Student: The target is a nuclear transport factor 2 family protein from the Terrabacteria group: MTAEEMRDCIRQAAQACREKDAIAFSRLFLPDAEVVLSNGACLVGRAEIARVTAAYFERCGEIAIAIHHIVVEGNSAVVEWSWQEGTLTENAIAIDFRSGAIAAWREYRR

The starting minibinder is: MRPSRYSPRILAENYEFHSRPLRRLLERGNREDALALIRIVFRFNDDEGFLRRFGEYARRELAAH

In silico complex, binder last:
Amino acid sequence: MTAEEMRDCIRQAAQACREKDAIAFSRLFLPDAEVVLSNGACLVGRAEIARVTAAYFERCGEIAIAIHHIVVEGNSAVVEWSWQEGTLTENAIAIDFRSGAIAAWREYRR
Amino acid sequence: MRPSRYSPRILAENYEFHSRPLRRLLERGNREDALALIRIVFRFNDDEGFLRRFGEYARRELAAH
Repeated sequence: MTAEEMRDCIRQAAQACREKDAIAFSRLFLPDAEVVLSNGACLVGRAEIARVTAAYFERCGEIAIAIHHIVVEGNSAVVEWSWQEGTLTENAIAIDFRSGAIAAWREYRR
Repeated sequence: MRPSRYSPRILAENYEFHSRPLRRLLERGNREDALALIRIVFRFNDDEGFLRRFGEYARRELAAH
């Protein structure tokens, strides 16, 4: 993937979250992708990512996201963004890409 | 939730996620993004062992200029 393609994928992930579209979000991931959430939970596979994300979106309020920084290098990215659903949280996400999609996504919350 | 509750295996994988891109950014002369990466890693990780290990690595790589 080019750096621009990785940045576009990250912007699409943010937009899927703003729209609360768990299917669109999960489709950015490989079928065997892994997600590590800020609470340490590990999700394996696109289907589990979709299910857990959908459940989360059902519980949360309106989501606003501001992307502050995207660092891309090789097939990796680190994203810094603000997430607001009433309360504002600051987050970082470490992303590894493979075969044109997300292979690993690790969330960190301040 | 803080990533410091991760298993040793997950913490080791987390190190690879950050150390490899940092080296490559510096090798390409992209010091601005390398410093941003370091700042983000330190802002968002709280595991003392991980931060010590990564900090030593980052200091060595930065000093190579």

Tutor: None of these binders has been made or tested; the structures and binding effects are all computed.

Student: I can only afford designs predicted to bind better. Does swapping the binder's Pro21 to Asn qualify?

Tutor: It qualifies; predicted binding rises sharply, and this becomes the reference. Pro21, in the first helix, rests against target Glu73, whereas Asn only grazes Glu73 and Ser76, so its contacts don't explain the gain. Proline strains helices, and a small replacement may let this one settle. Binder Phe17 also gains contact with target Val78.

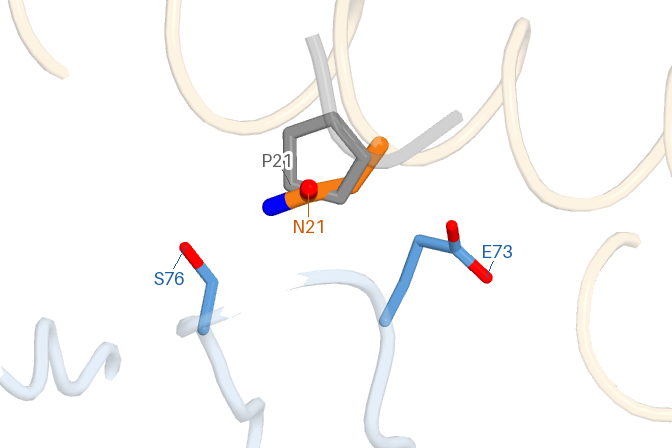
Pro21 to Asn beside target Glu73 and Ser76, with the old side chain gray, the new one orange and target residues blue. In every panel, a dashed line is a polar contact in that particular model; the text counts only contacts that most of the models share.

Student: Would you keep or drop Leu25 to Met with Ala36 to Glu?

Tutor: Either way; predicted binding doesn't shift, so the reference stands. Met25 lies against target Val71 and Glu73 just as Leu does. In the second helix, Glu36 adds a hydrogen bond to target His69 but brings its negative charge near target Glu80. Those effects may cancel.

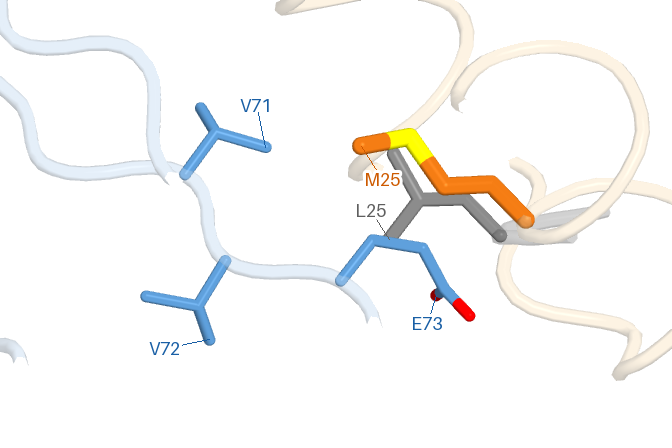
Leu25 to Met near target Val71 and Glu73.

Student: Is it fair to say Tyr6 to Phe outperforms the reference?

Tutor: No; predicted performance is on par. In the binder's opening loop, either ring lies against target Val36, Gly40 and Tyr108. Losing the hydroxyl removes a hydrogen bond to the target's Glu107 backbone, which apparently contributes little.

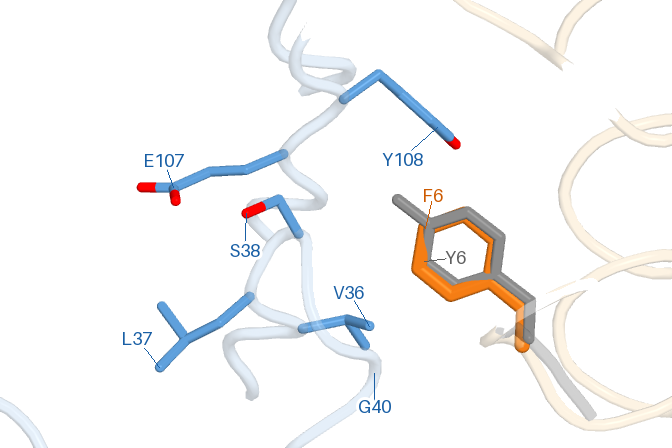
Tyr6 to Phe among target Val36, Gly40, Glu107 and Tyr108.

Student: Does Asn14 to Met with Arg43 to Tyr earn a place in my budget?

Tutor: It doesn't; predicted binding is flat. Met14, in the first helix, replaces hydrogen bonds to target Arg106 and Tyr108 with packing. Tyr43, in the second, gives up a salt bridge to target Glu80 but removes a positive charge near target Arg110. These look like even trades.

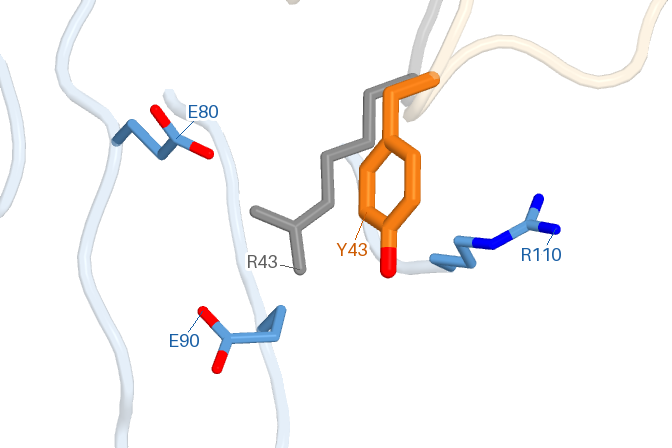
Arg43 to Tyr near target Glu80, Glu90 and Arg110.

Student: Keep or drop Leu25 to Arg with Ala36 to Tyr?

Tutor: Drop it; predicted binding suffers badly. Arg25 still meets target Glu73 but loses Leu's hydrophobic contact with Val71. Tyr36 reaches target Val71 and hydrogen-bonds to Glu80, while binder Arg39 loses its salt bridge to that glutamate and Ile40 leaves target Val78. Disturbed packing may be responsible, but neither swap can be singled out.

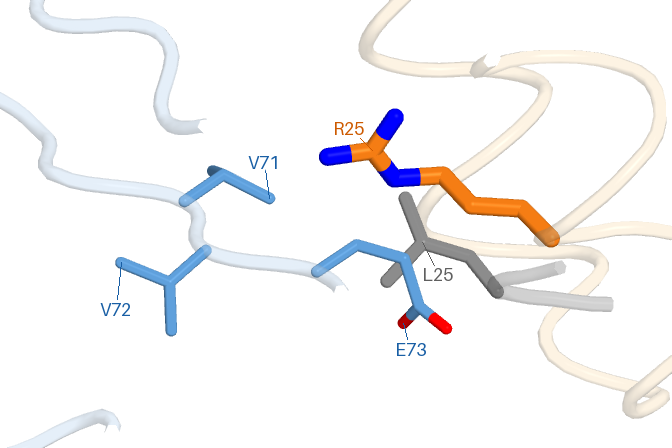
Leu25 to Arg beside target Val71 and Glu73.

Student: Does Arg43 to His with Phe44 to Trp beat the reference?

Tutor: No; it is predicted to underperform by a wide margin. His43 loses the salt bridge to target Glu80, a loss tolerated in the Tyr43 design. That casts suspicion on Trp44, at the end of the second helix. It keeps Phe's contacts, including target Ala92 and Tyr108, and adds a hydrogen bond to Glu80, but may be too bulky to sit comfortably.

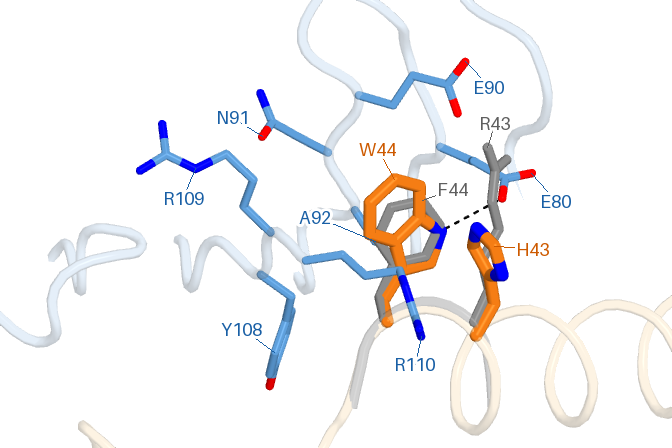
Arg43 to His and Phe44 to Trp near target Glu80, Ala92, Tyr108 and Arg110.

Student: Is Arg28 to His with Arg43 to Asn worth paying for?

Tutor: It isn't; predicted binding stays level. His28, in the first helix, exchanges a salt bridge to target Glu73 for a hydrogen bond. Asn43 loses arginine's side-chain contacts and makes a backbone hydrogen bond with target Arg110. Neither arginine seems essential.

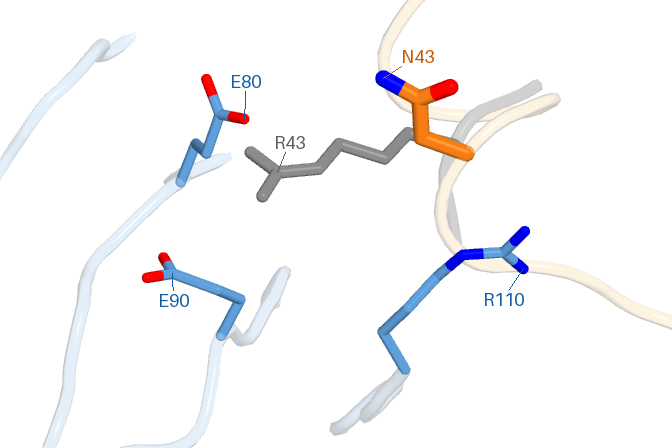
Arg43 to Asn near target Glu80, Glu90 and Arg110.

Student: Would you hold on to Tyr6 to Ser with Ile40 to Phe?

Tutor: I'd drop it; predicted binding falls steeply. Ser6 makes no lasting contact where the ring covered target Val36, Gly40 and Tyr108. In the second helix, Phe40 keeps Ile's contacts with target Val78 and Glu80 and extends to His69 and Val71. The missing ring, crowding at 40, or both could be responsible.

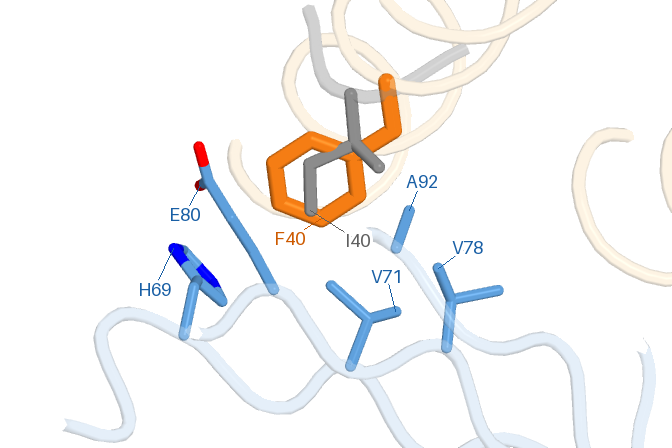
Ile40 to Phe among target His69, Val71, Val78 and Glu80.

Student: Would I be right that His18 to Phe with Phe44 to Tyr outperforms the reference?

Tutor: Yes; it is predicted to bind better and becomes the reference. His18, in the first helix, only brushes target Val78, while Phe settles against Ala94 and Tyr108, a surface suited to a nonpolar ring. Tyr44 preserves Phe's packing and adds a hydrogen bond to target Glu80. Either swap could supply the gain.

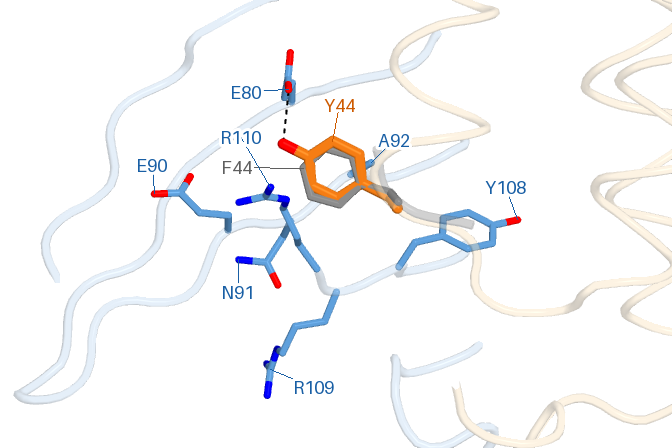
Phe44 to Tyr among target Glu80, Ala92, Tyr108 and Arg110.

Student: Does Tyr44 to Ala with Asn45 to Ile make the cut?

Tutor: It doesn't; predicted binding goes down. Ala44 loses the bond to target Glu80 and scarcely reaches the surface Tyr covers, from Glu90 through Ala92 and across to Tyr108 and Arg110. In the following loop, Ile45 keeps Asn's contact with target Tyr108, so the missing ring is the likelier cause.

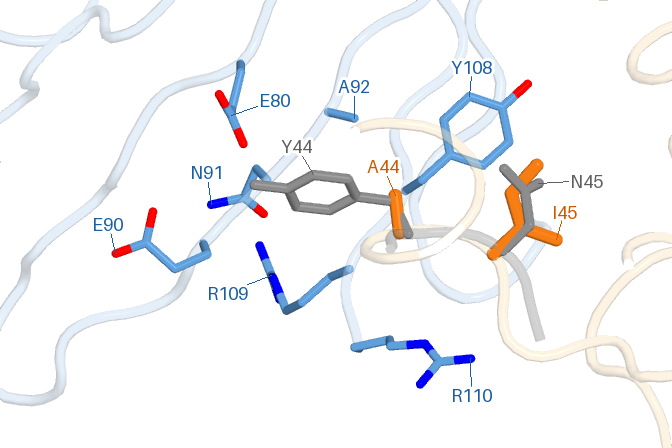
Tyr44 to Ala and Asn45 to Ile near target Glu80, Ala92, Tyr108 and Arg110.

Student: Should Arg20 to Phe with Arg39 to Ile stay or go?

Tutor: It should go; predicted binding suffers. Binder Arg20, in the first helix, forms a salt bridge with target Asp96, and Arg39, in the second, with Glu80. Neither hydrophobic replacement holds a contact, suggesting that at least one of these charge pairs matters.

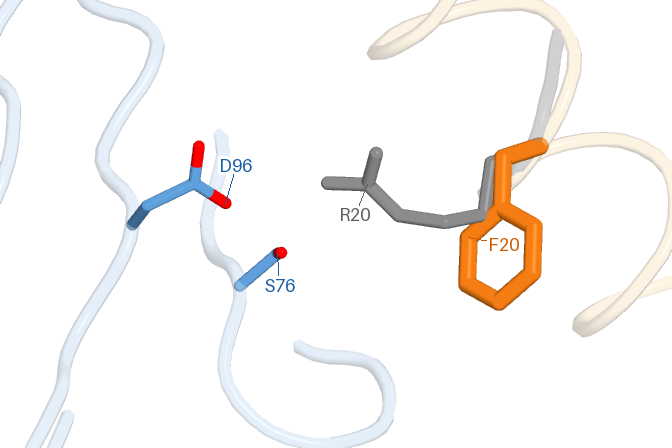
Arg20 to Phe near target Ser76 and Asp96.

Student: Can I say Phe17 to Trp improves on the reference?

Tutor: No; it is predicted to underperform. Phe17, in the first helix, nestles against target Ser76, Val78, Ala94, Ile95 and Asp96. Trp adds a hydrogen bond to Asp96 but loses Ile95, and binder Ile10 comes away from target Cys42. The larger ring may nudge the helix out of place.

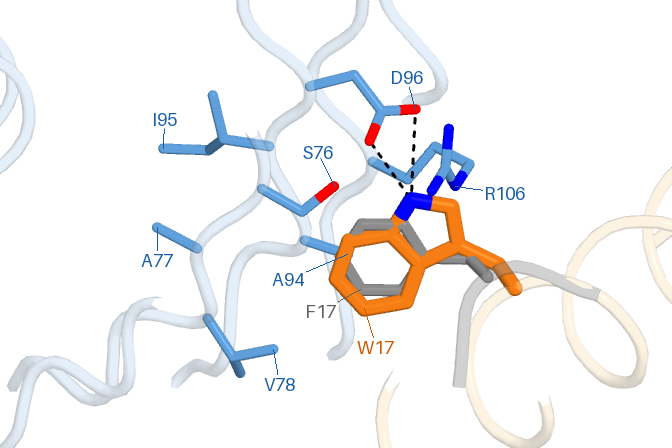
Phe17 to Trp among target Ser76, Val78, Ala94, Ile95 and Asp96.

Student: Would Glu13 to Val with Tyr44 to Trp justify the expense?

Tutor: It wouldn't; predicted binding drops a long way. Val13, in the first helix, escapes repulsion from target Glu34 but forfeits a salt bridge with Arg106. Trp44 still hydrogen-bonds to target Glu80, while binder Phe18 loses target Ala94 and Leu25 loses Val71. Both designs with Trp44 fare badly, which hints at crowding, though neither isolates it.

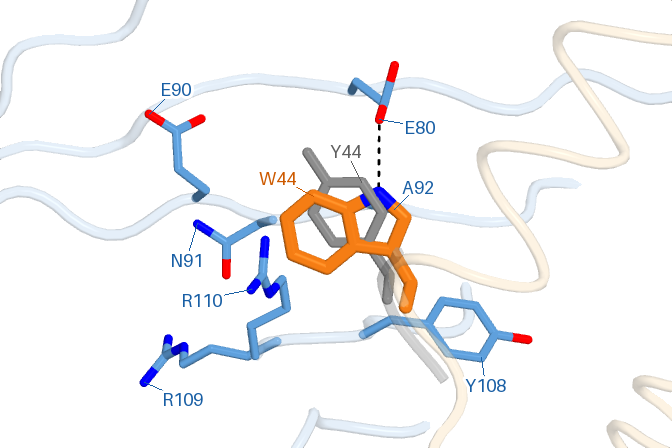
Tyr44 to Trp among target Glu80, Ala92, Tyr108 and Arg110.

Student: Would you keep Asn14 to Phe with Ala36 to Arg?

Tutor: Keep it; predicted binding improves, making this the reference. Phe14 trades a hydrogen bond to target Tyr108 for packing against Tyr108 and Arg106, both good partners for a ring. Where Ala36 hardly reaches the target, Arg meets Val71, hydrogen-bonds to His69 and forms a salt bridge with Glu80. Binder Arg43 and Tyr44 give up their bonds to that glutamate. The swaps' separate contributions are unknown.

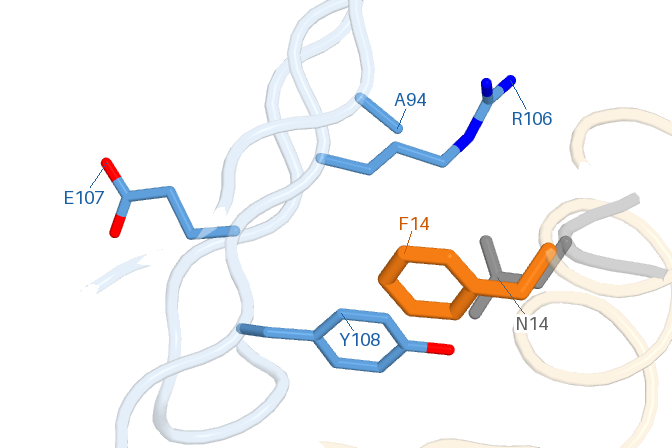
Asn14 to Phe beside target Arg106 and Tyr108.

Student: Is it accurate that Phe17 to Asn outdoes the reference?

Tutor: No; it is predicted to do far worse. Asn hydrogen-bonds to target Ser76 and Asp96 but abandons the packing on Val78, Ala94 and Ile95. Polar bonds apparently can't replace a ring covering that hydrophobic patch. Together with the Trp result, this suggests both size and chemistry matter here.

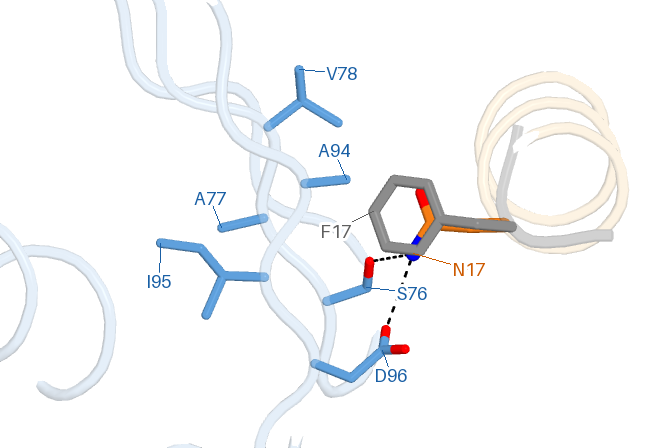
Phe17 to Asn among target Ser76, Val78, Ala94, Ile95 and Asp96.

Student: Does Phe14 to Met with Tyr44 to Asn deserve funding?

Tutor: It doesn't; predicted binding declines. Met14 keeps target Tyr108 but loses Arg106. Asn44 hydrogen-bonds to target Glu80 and the Arg109 backbone, yet gives up packing on Glu90, Tyr108 and Arg110. Again new hydrogen bonds seem unable to offset lost rings, though the blame can't be divided.

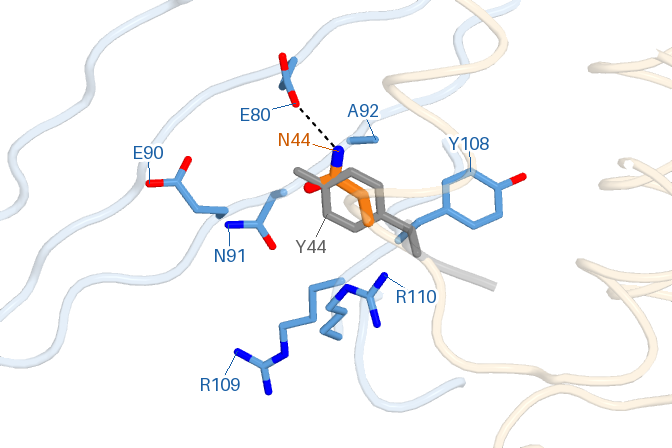
Tyr44 to Asn near target Glu80, Asn91, Ala92 and Arg109.

Student: And Phe50 to Leu, keep or drop?

Tutor: Either way; predicted binding is about the same, and the reference stands. Phe50, in the third helix, only skims target Tyr108, and Leu has no stable contact. The position seems peripheral to the interface.

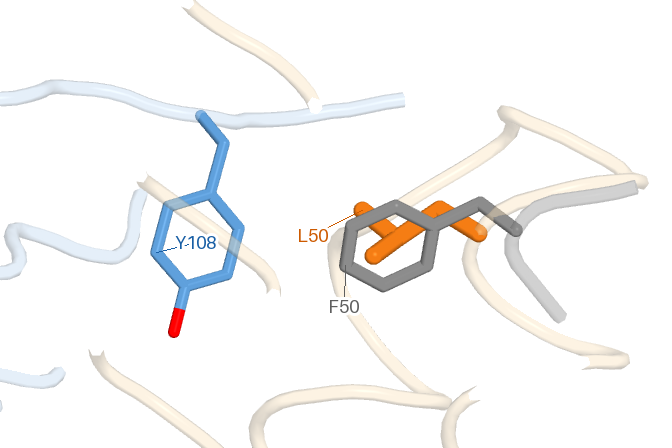
Phe50 to Leu near target Tyr108.

Student: Does Phe14 to Tyr with Asn21 to Trp outperform the reference?

Tutor: No; it is predicted to be far worse, and it has no reliable bound arrangement from which to read new contacts. In the reference, Phe14 lies against target Arg106 and Tyr108, and Asn21 just reaches Glu73 and Ser76. Trp might not fit there, or Tyr's hydroxyl might be poorly accommodated, but both are guesses.

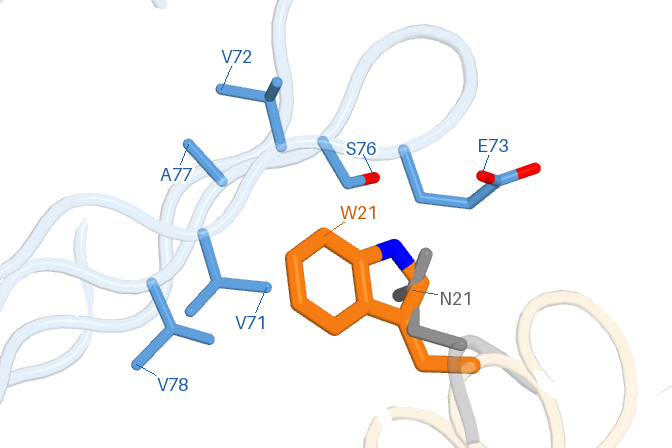
Asn21 to Trp near target Glu73 and Ser76.

Student: Which design comes out best overall?

Tutor: The one combining Pro21 to Asn, His18 to Phe, Phe44 to Tyr, Asn14 to Phe and Ala36 to Arg. Its modelled interface is confident, and it is predicted to bind far better than the start: MRPSRYSPRILAEFYEFFSRNLRRLLERGNREDALRLIRIVFRYNDDEGFLRRFGEYARRELAAH

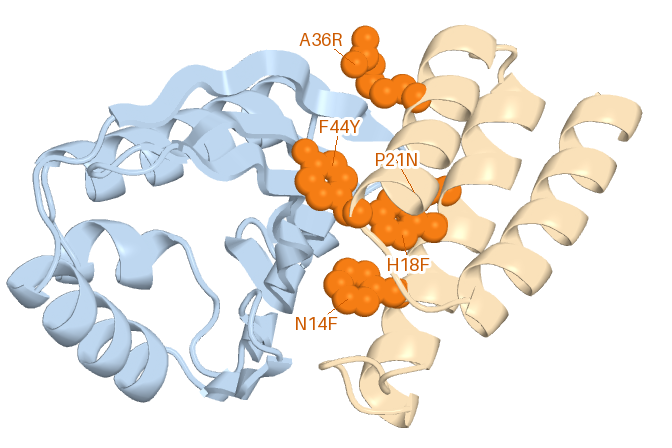
The final complex, with the target pale blue, the binder pale orange and side chains that differ from the start as orange spheres.

Student: So what does this target want from a binder?

Tutor: The predictions favor moderately sized aromatic rings laid across its strands. The clearest case is binder Phe17, over target Val78, Ala94 and Ile95. From paired swaps, they also favor Phe at binder 14 and 18 around target Tyr108, and Tyr or Phe at 44 over target Ala92. Either of those rings serves at binder 6, against target Val36.

Around the rings, they favor Leu or Met at binder 25 and Ile at 40, along with complementary charges: binder Arg20 with target Asp96, Arg36 and Arg39 with Glu80, and Glu13 with Arg106. Asn is strongly preferred to Pro at binder 21, while 28, 43 and 50 look more forgiving.

They argue against Trp at binder 17 and, less directly, at 21 and 44. They also disfavor shrinking the rings at 17, 44 and perhaps 6, even where a smaller side chain brings new hydrogen bonds.